# Fitting a nanobody to carboxymethylenebutenolidase

The binder covers a surface of bacterial carboxymethylenebutenolidase made mostly of loops, with a stretch of helix alongside. Tryptophan, proline and methionine side chains lie there among charged residues.

Target sequence: MWNNFQTDAYEGLIAETISVTGHGGKPVRAYYSRPLGEGPFPGILLIHHMPGWDQFTRETARRFAAQGYSVISPNLYEDFGHGTPEEVAERAREQGGMVDKDVMEDCDGALSFLRSQPNASGRVGVIGMCSGGRHTFLAACTLEGIDCAVDCWGGGVVCPPEQLTPQRPVQPLDYAEKLICPLLGIFGNEDWSPTKEDVDVLEARLKELGKDYEFHRYDGAAHGFWYYHRPMYKHEQAMDSLEKVLAFFEKHLK

The binder is a 119-residue nanobody, starting as: QVQLQESGGGLVQPGGSLRLSCAASGFTLSDYVMSWVRQAPGEGREWVSTIGARDGATYYADSVKGRFTIARDNVKNTLYLLMDSLKSDDTAVYYCARWDDELELGRYWGQGTQVTVSS

Co-folded model of the target and the binder:
Amino acid sequence: MWNNFQTDAYEGLIAETISVTGHGGKPVRAYYSRPLGEGPFPGILLIHHMPGWDQFTRETARRFAAQGYSVISPNLYEDFGHGTPEEVAERAREQGGMVDKDVMEDCDGALSFLRSQPNASGRVGVIGMCSGGRHTFLAACTLEGIDCAVDCWGGGVVCPPEQLTPQRPVQPLDYAEKLICPLLGIFGNEDWSPTKEDVDVLEARLKELGKDYEFHRYDGAAHGFWYYHRPMYKHEQAMDSLEKVLAFFEKHLK
Amino acid sequence: QVQLQESGGGLVQPGGSLRLSCAASGFTLSDYVMSWVRQAPGEGREWVSTIGARDGATYYADSVKGRFTIARDNVKNTLYLLMDSLKSDDTAVYYCARWDDELELGRYWGQGTQVTVSS
């Protein structure tokens, strides 16, 4: 079948905004989508990118739900007020960006929600793009109970010490010893964050540590080549890499 | 106020060359990742080239690699796209755009400059 990304594989979907317990014990809104029925459905945590809960993030959640997953995406910008995704992202930037510790707590709350659902299979995966790819790597190394992780062009997993900030105080690569689940990496060879060289450093470290990883690197693709509404979109590379992601999730979650 | 203004477009024959300019004001060009993006008639926008903020490393779409060169002049605060071996498929409006670190492609775009490759 040349097209495994069909949205009519299930009779219907639920899509709604819910609340989970996030950082500081606070309510954090989350976008939640799943197929109709009793399940069991494996879970996916979708860690959003800049500029947040945009069209791409919400549609991606529904696309994975159409493939048989319960999908949640916590609003990592909860503390930065209301507005369009771009307006909220700008306020987040003005305050120094998202705080890694808070992001991990929000992700943990979202994972706890997935596991608590009556339709839960008991398996959960994590995927994120751009800043969400970096946070996916960090989550896979620091949070409990993640069965597989997909890092899509996560810039800053490898970063020089002078680029660390109070909000991003660690190089996530330094936690690679703690990675215990399979990792899939999706990268464009024309990207500037992460660079091709950054991906080389990451892969070398994972190989040295004997980790279970699989990287796909795409010539002609740069940063964010899945965003079908943005100029960076590369159709052939996006479709090939999405097929790899769906196969990876099927292998480890179903 | 952040502004970007493209210029240097025009009509050129296949195989010809052209240099596009993007004058930046309201910010220091070398502090940001900068891109050229183009849009052919009836098509979506297509990424063309990017230059990195600090190191000035350059990146190109496969369709233009080897033919186009992105460059900047930090004294003039101007971004350039040098286009060689132009083809009819290069006909488009060309925009320069600024990336913000946390935004995929920034909200700041120029007005665009038309490039037409035709005999």

All structures and binding effects described here come from computation, and none has been measured in a laboratory. Numbering is sequential along each chain and follows no antibody scheme. Each round makes replacements in the working design, the best variant so far, and is judged against it.

## CDR2 and the loop around target Trp192

Round 1 makes p.Tyr59Ile in CDR2, where the tyrosine rests against target Asp191 and Trp192. The variant is a poorer predicted binder. It cannot be placed reliably on the target, but a short, branched side chain probably covers this loop less well than an aromatic ring.

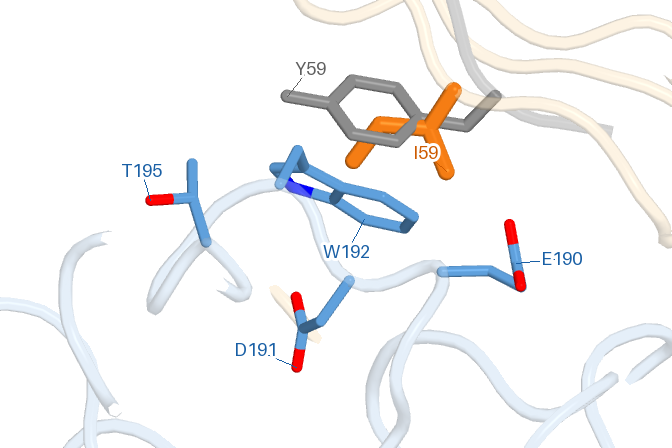
The site of p.Tyr59Ile, with the old side chain gray, the new one orange, and target Glu190, Asp191, Trp192 and Thr195 blue. Each close-up shows one of several predicted models, with close polar atoms joined by dashes; only those that persist from model to model count as bonds in the text.

Round 2 combines p.Thr50Pro/p.Tyr59Asn/p.Glu104Ala. Binder Thr50 and Tyr59 both contact target Trp192, while Glu104 in CDR3 only grazes target Met50. The result is a poorer predicted binder, so the starting sequence stays. The pose is uncertain, and the three effects cannot be separated.

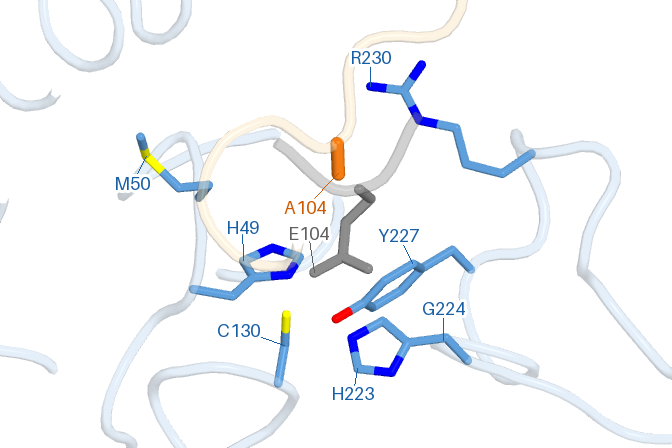
The p.Glu104Ala replacement, with target residues including Met50, Cys130 and His223.

## CDR3 and the helix bearing target Arg93

Round 3 introduces p.Glu102Tyr. The glutamate touches target Met50 and forms a salt bridge with target Arg168. This variant is a better predicted binder and becomes the working design. The tyrosine lies against target Met50, Arg93 and Gly97, and hydrogen-bonds to the backbone of the latter two. These contacts apparently outweigh the lost salt bridge. Binder Arg98 also ceases to sit near the like charge of target Arg93, which may help.

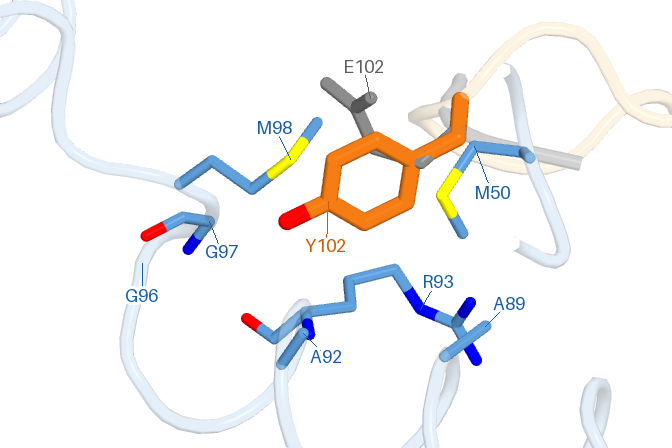
The p.Glu102Tyr replacement, with target Met50, Arg93 and Gly97 among its neighbours.

Round 4 tests p.Arg54Leu/p.Tyr102Ile/p.Gly106Phe. Binder Arg54 brushes target Pro160 and Gln163, Tyr102 has the contacts just described, and Gly106 has no lasting partner. A far better predicted binder emerges, and all three replacements are carried forward.

Leu54 makes no stable contact, Ile102 meets target Arg93 without the tyrosine's hydrogen bonds, and Phe106 reaches target Pro231 and Met232. Binder Leu103 settles against target Ala89 and Arg93. Added nonpolar packing plausibly offsets two costs: binder Leu105 loses a backbone hydrogen bond to target Arg230, and binder Arg98 again approaches target Arg93. This round cannot credit any single replacement.

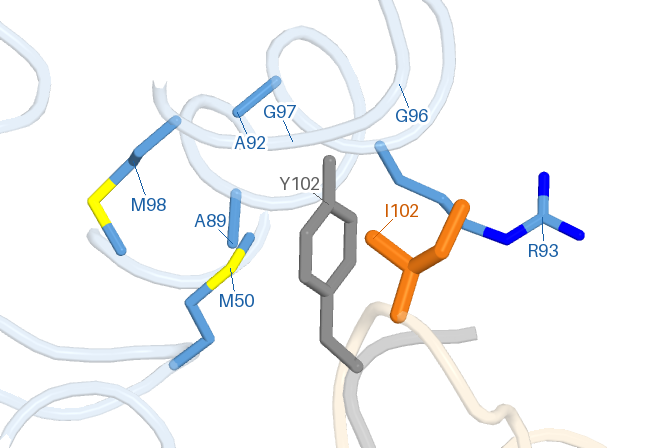
A view of p.Tyr102Ile that includes target Met50, Ala89, Arg93 and Gly96.

In round 5, p.Leu103Gln changes the leucine lying on target Ala89 and Arg93. The variant is a much poorer predicted binder, with no dependable pose. A polar amide is presumably ill suited to a patch formed by an alanine and the hydrocarbon stem of an arginine.

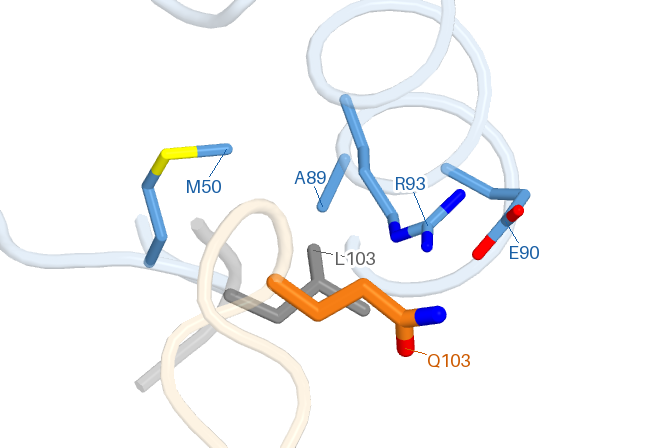
The p.Leu103Gln variant laid onto the earlier design's pose, beside target Met50, Ala89, Glu90 and Arg93.

## CDR2 positions 50 and 54

Round 6 applies p.Thr50Ile to the threonine against target Trp192. This gives a far poorer predicted binder. No trustworthy model of the complex results, though the site may lack room for isoleucine or depend on threonine's hydroxyl.

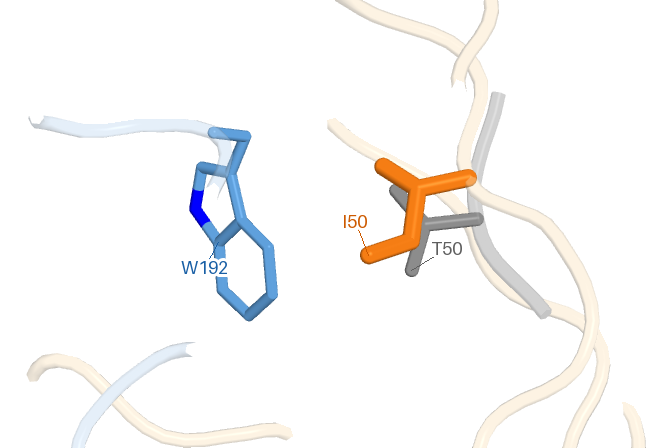
The p.Thr50Ile replacement next to target Trp192.

Round 7 makes p.Leu54Lys, at a leucine with no persistent target contact. The lysine variant is a better predicted binder and takes over as the working design. Lys54 has no stable partner either, although binder Phe106 now touches target Trp192. The contacts at position 54 do not explain the gain; lysine may simply suit a solvent-facing position.

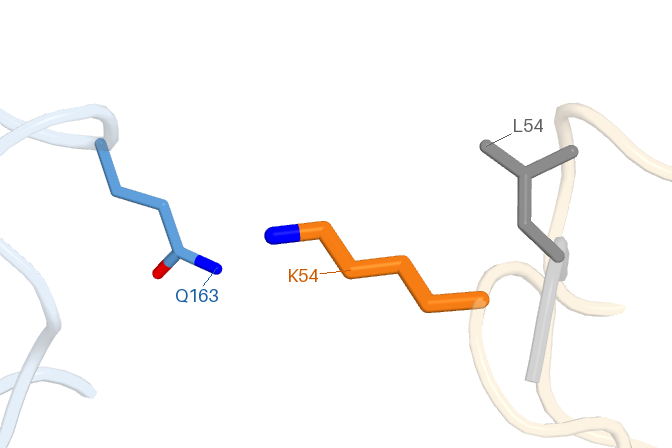
The p.Leu54Lys replacement, shown with target Gln163.

## CDR3 near target Cys130 and His223

Round 8 joins p.Leu103Arg/p.Glu104Asp/p.Leu105Ile. Binder Leu103 covers target Ala89 and Arg93, and binder Leu105 meets target Pro51. In the working design, Glu104 lies against target Cys130 and His223, hydrogen-bonding to that histidine and to the backbone of target Ser131. Together the replacements yield a much poorer predicted binder, whose placement is unresolved. Repulsion between the new arginine and target Arg93 is one of several possible causes.

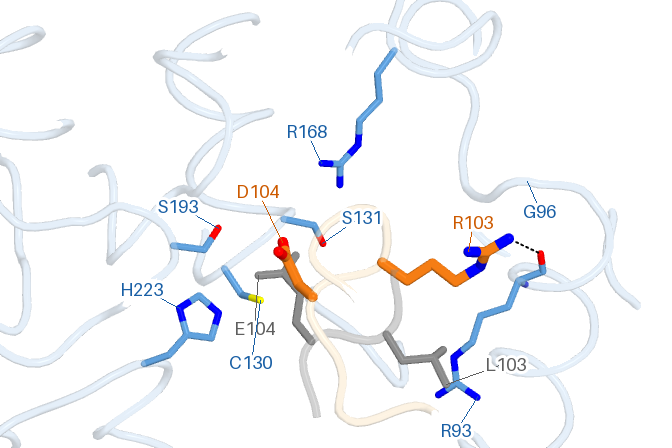
The p.Leu103Arg/p.Glu104Asp replacements, with target residues including Arg93, Cys130, Ser131 and His223.

Round 9 takes p.Glu104Asp alone, shortening the side chain that bonds to target Ser131 and His223. It is a far poorer predicted binder. Aspartate still touches target Cys130 but forms neither hydrogen bond, which suggests that reach matters even when charge is unchanged. Binder Trp99, Ile102 and Phe106 also lose contact with target Met232, Gly96 and Trp192, respectively.

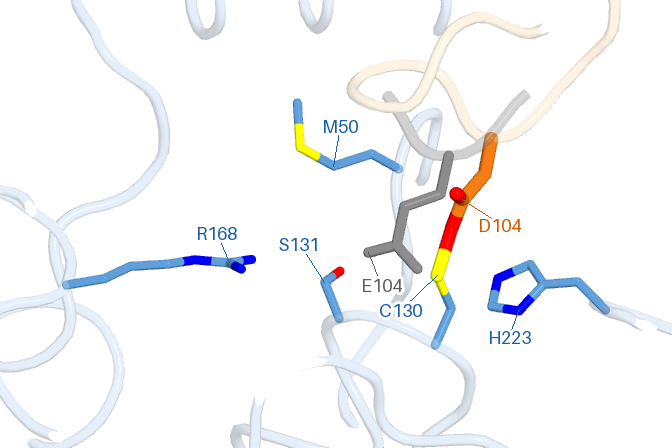
The p.Glu104Asp replacement among target Met50, Cys130, Ser131, Arg168 and His223.

Round 10 tests p.Val33Leu/p.Glu104Arg/p.Arg107Lys. Besides the same glutamate, this alters Val33 in CDR1, which contacts target Trp192, and binder Arg107, which pairs with target Glu90 and lies along target Arg93. The combination is a poorer predicted binder. Leu33 keeps its contact, Arg104 retains only target Cys130, and Lys107 merely skims target Glu86. Binder Asp100 also loses its salt bridge to target Arg93. The missing polar interactions are a likely cause, though no one replacement can be blamed.

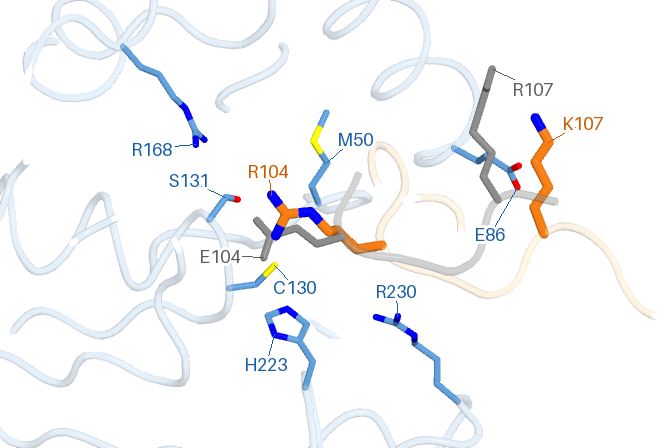
The p.Glu104Arg/p.Arg107Lys replacements, with target residues including Glu86, Cys130 and His223.

## The side chains surrounding target Trp192

Round 11 introduces p.Thr50Glu where threonine meets target Trp192. The outcome is a much poorer predicted binder that cannot be positioned with confidence. Since both a nonpolar and a charged larger side chain fare badly here, limited space is a reasonable inference.

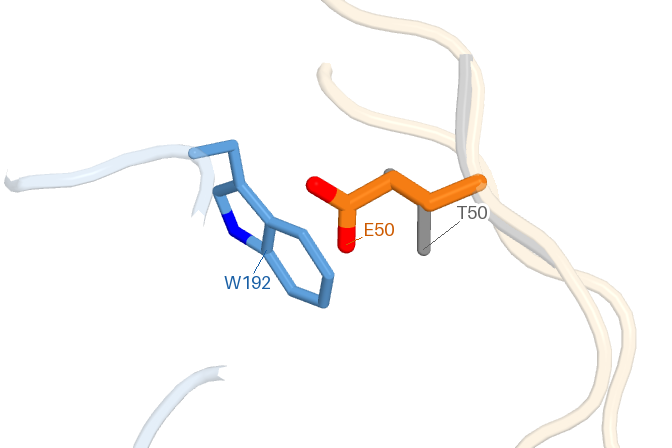
The p.Thr50Glu variant laid onto the earlier design's pose, with target Trp192.

In round 12, p.Phe106Val replaces the ring that touches target Trp192 and Met232. Valine makes the nanobody a far poorer predicted binder. There is no reliable pose to inspect, but valine is probably too short to span both residues.

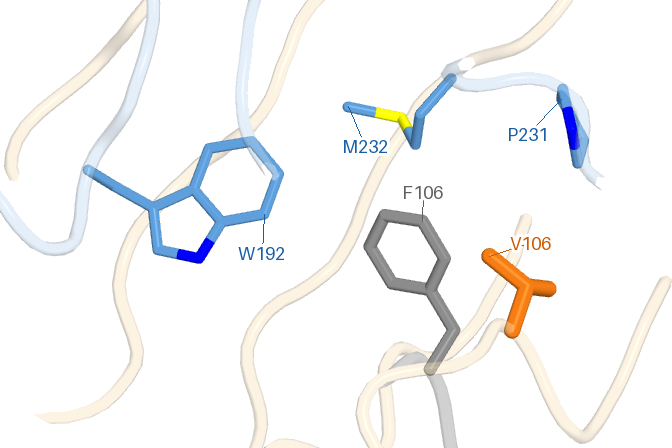
The p.Phe106Val replacement beside target Trp192, Pro231 and Met232.

Round 13 isolates p.Val33Leu, at the valine adjoining target Trp192. The variant is a poorer predicted binder. Leucine still meets the tryptophan, and binder Asp62 and Trp109 gain contacts with target Gly220 and Pro231. However, binder Trp99, Ile102 and Glu104 lose their packing against target Met232, Gly96 and His223, respectively. The extra bulk may tilt the nanobody at the expense of CDR3.

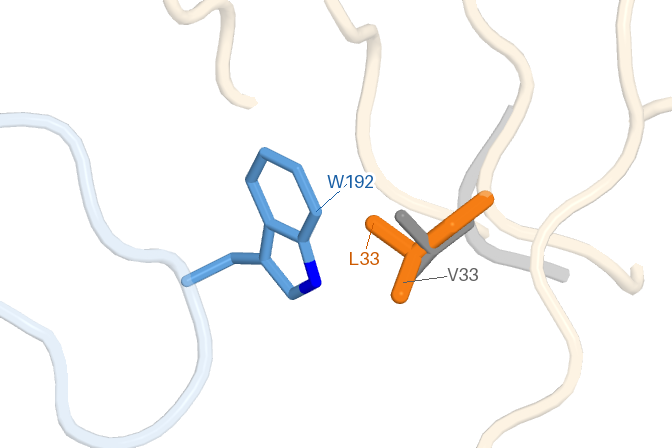
The p.Val33Leu replacement alongside target Trp192.

## The middle of CDR3 and binder Tyr59

Round 14 makes p.Glu104Ser, at the glutamate engaging target Cys130, Ser131 and His223. Serine gives a poorer predicted binder. It only brushes its surroundings, both hydrogen bonds vanish, and the same neighbouring contacts are lost as with aspartate. The contacts do not show why the penalty is milder than aspartate's; perhaps a neutral group costs less than a charge left without partners.

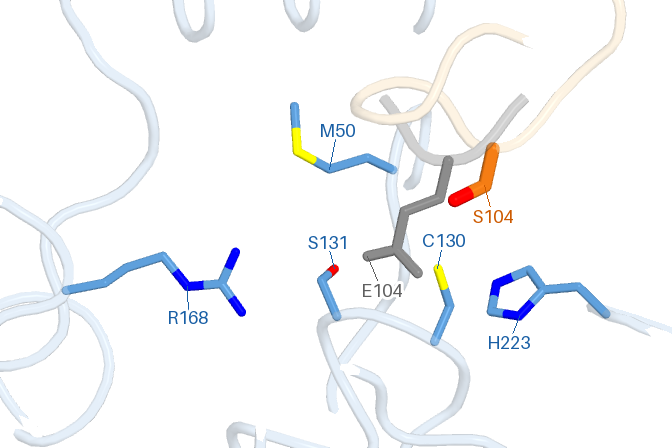
The p.Glu104Ser replacement among target Met50, Cys130, Ser131, Arg168 and His223.

Round 15 combines p.Tyr59His/p.Ile102Leu/p.Leu103Asn. The tyrosine spans target Glu190 to Trp192, the isoleucine touches target Met50, Arg93 and Gly96, and the leucine covers target Ala89 and Arg93. This is a much poorer predicted binder. His59 contacts only target Glu190, hydrogen-bonding to its backbone, Leu102 keeps only target Arg93, and Asn103 makes just glancing contacts. Binder Trp47 also leaves target Trp192. Thinner packing on both loop and helix probably accounts for the joint effect.

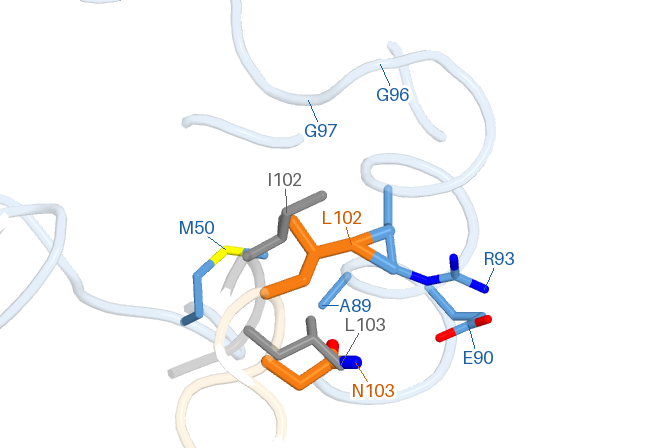
The p.Ile102Leu/p.Leu103Asn replacements, with target residues including Met50, Ala89, Arg93 and Gly96.

## The whole interface

The best design is that of round 7. It differs from the start by p.Arg54Lys/p.Glu102Ile/p.Gly106Phe and is a far better predicted binder, with a confidently modelled interface.

Final sequence: QVQLQESGGGLVQPGGSLRLSCAASGFTLSDYVMSWVRQAPGEGREWVSTIGAKDGATYYADSVKGRFTIARDNVKNTLYLLMDSLKSDDTAVYYCARWDDILELFRYWGQGTQVTVSS

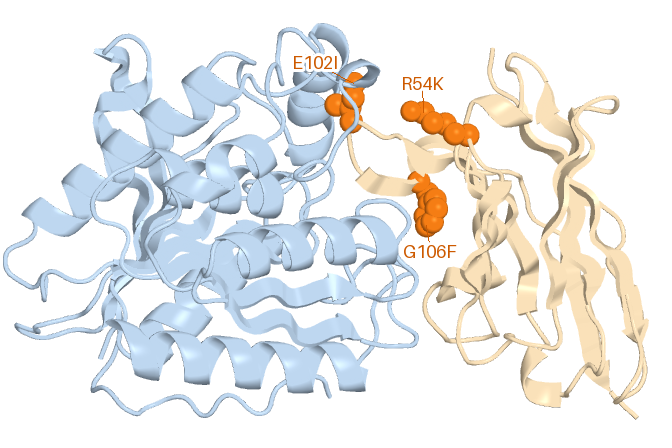
The final complex, with the target pale blue, the binder pale orange and the side chains that differ from the start as orange spheres.

The predictions favor a close fit around target Trp192, with compact Val33 and Thr50 and aromatic Tyr59 and Phe106 on the binder. Binder Trp47 and Trp99 complete this cluster, and binder Lys65, Asp100 and Arg107 form salt bridges with target Glu190, Arg93 and Glu90, respectively, although none of these five is tested alone.

Along the target helix, the models favor nonpolar leucine at binder position 103 and an uncharged packing residue at 102, where isoleucine's own contribution is not isolated. Position 104 calls for glutamate, which reaches target Ser131 and His223, while lysine is preferred to leucine at the peripheral position 54. The changes to avoid, by these predictions, are extra bulk at 33 or 50, smaller aliphatic side chains at 59 or 106, a polar group at 103, and a shorter side chain at 104, even one that keeps the charge.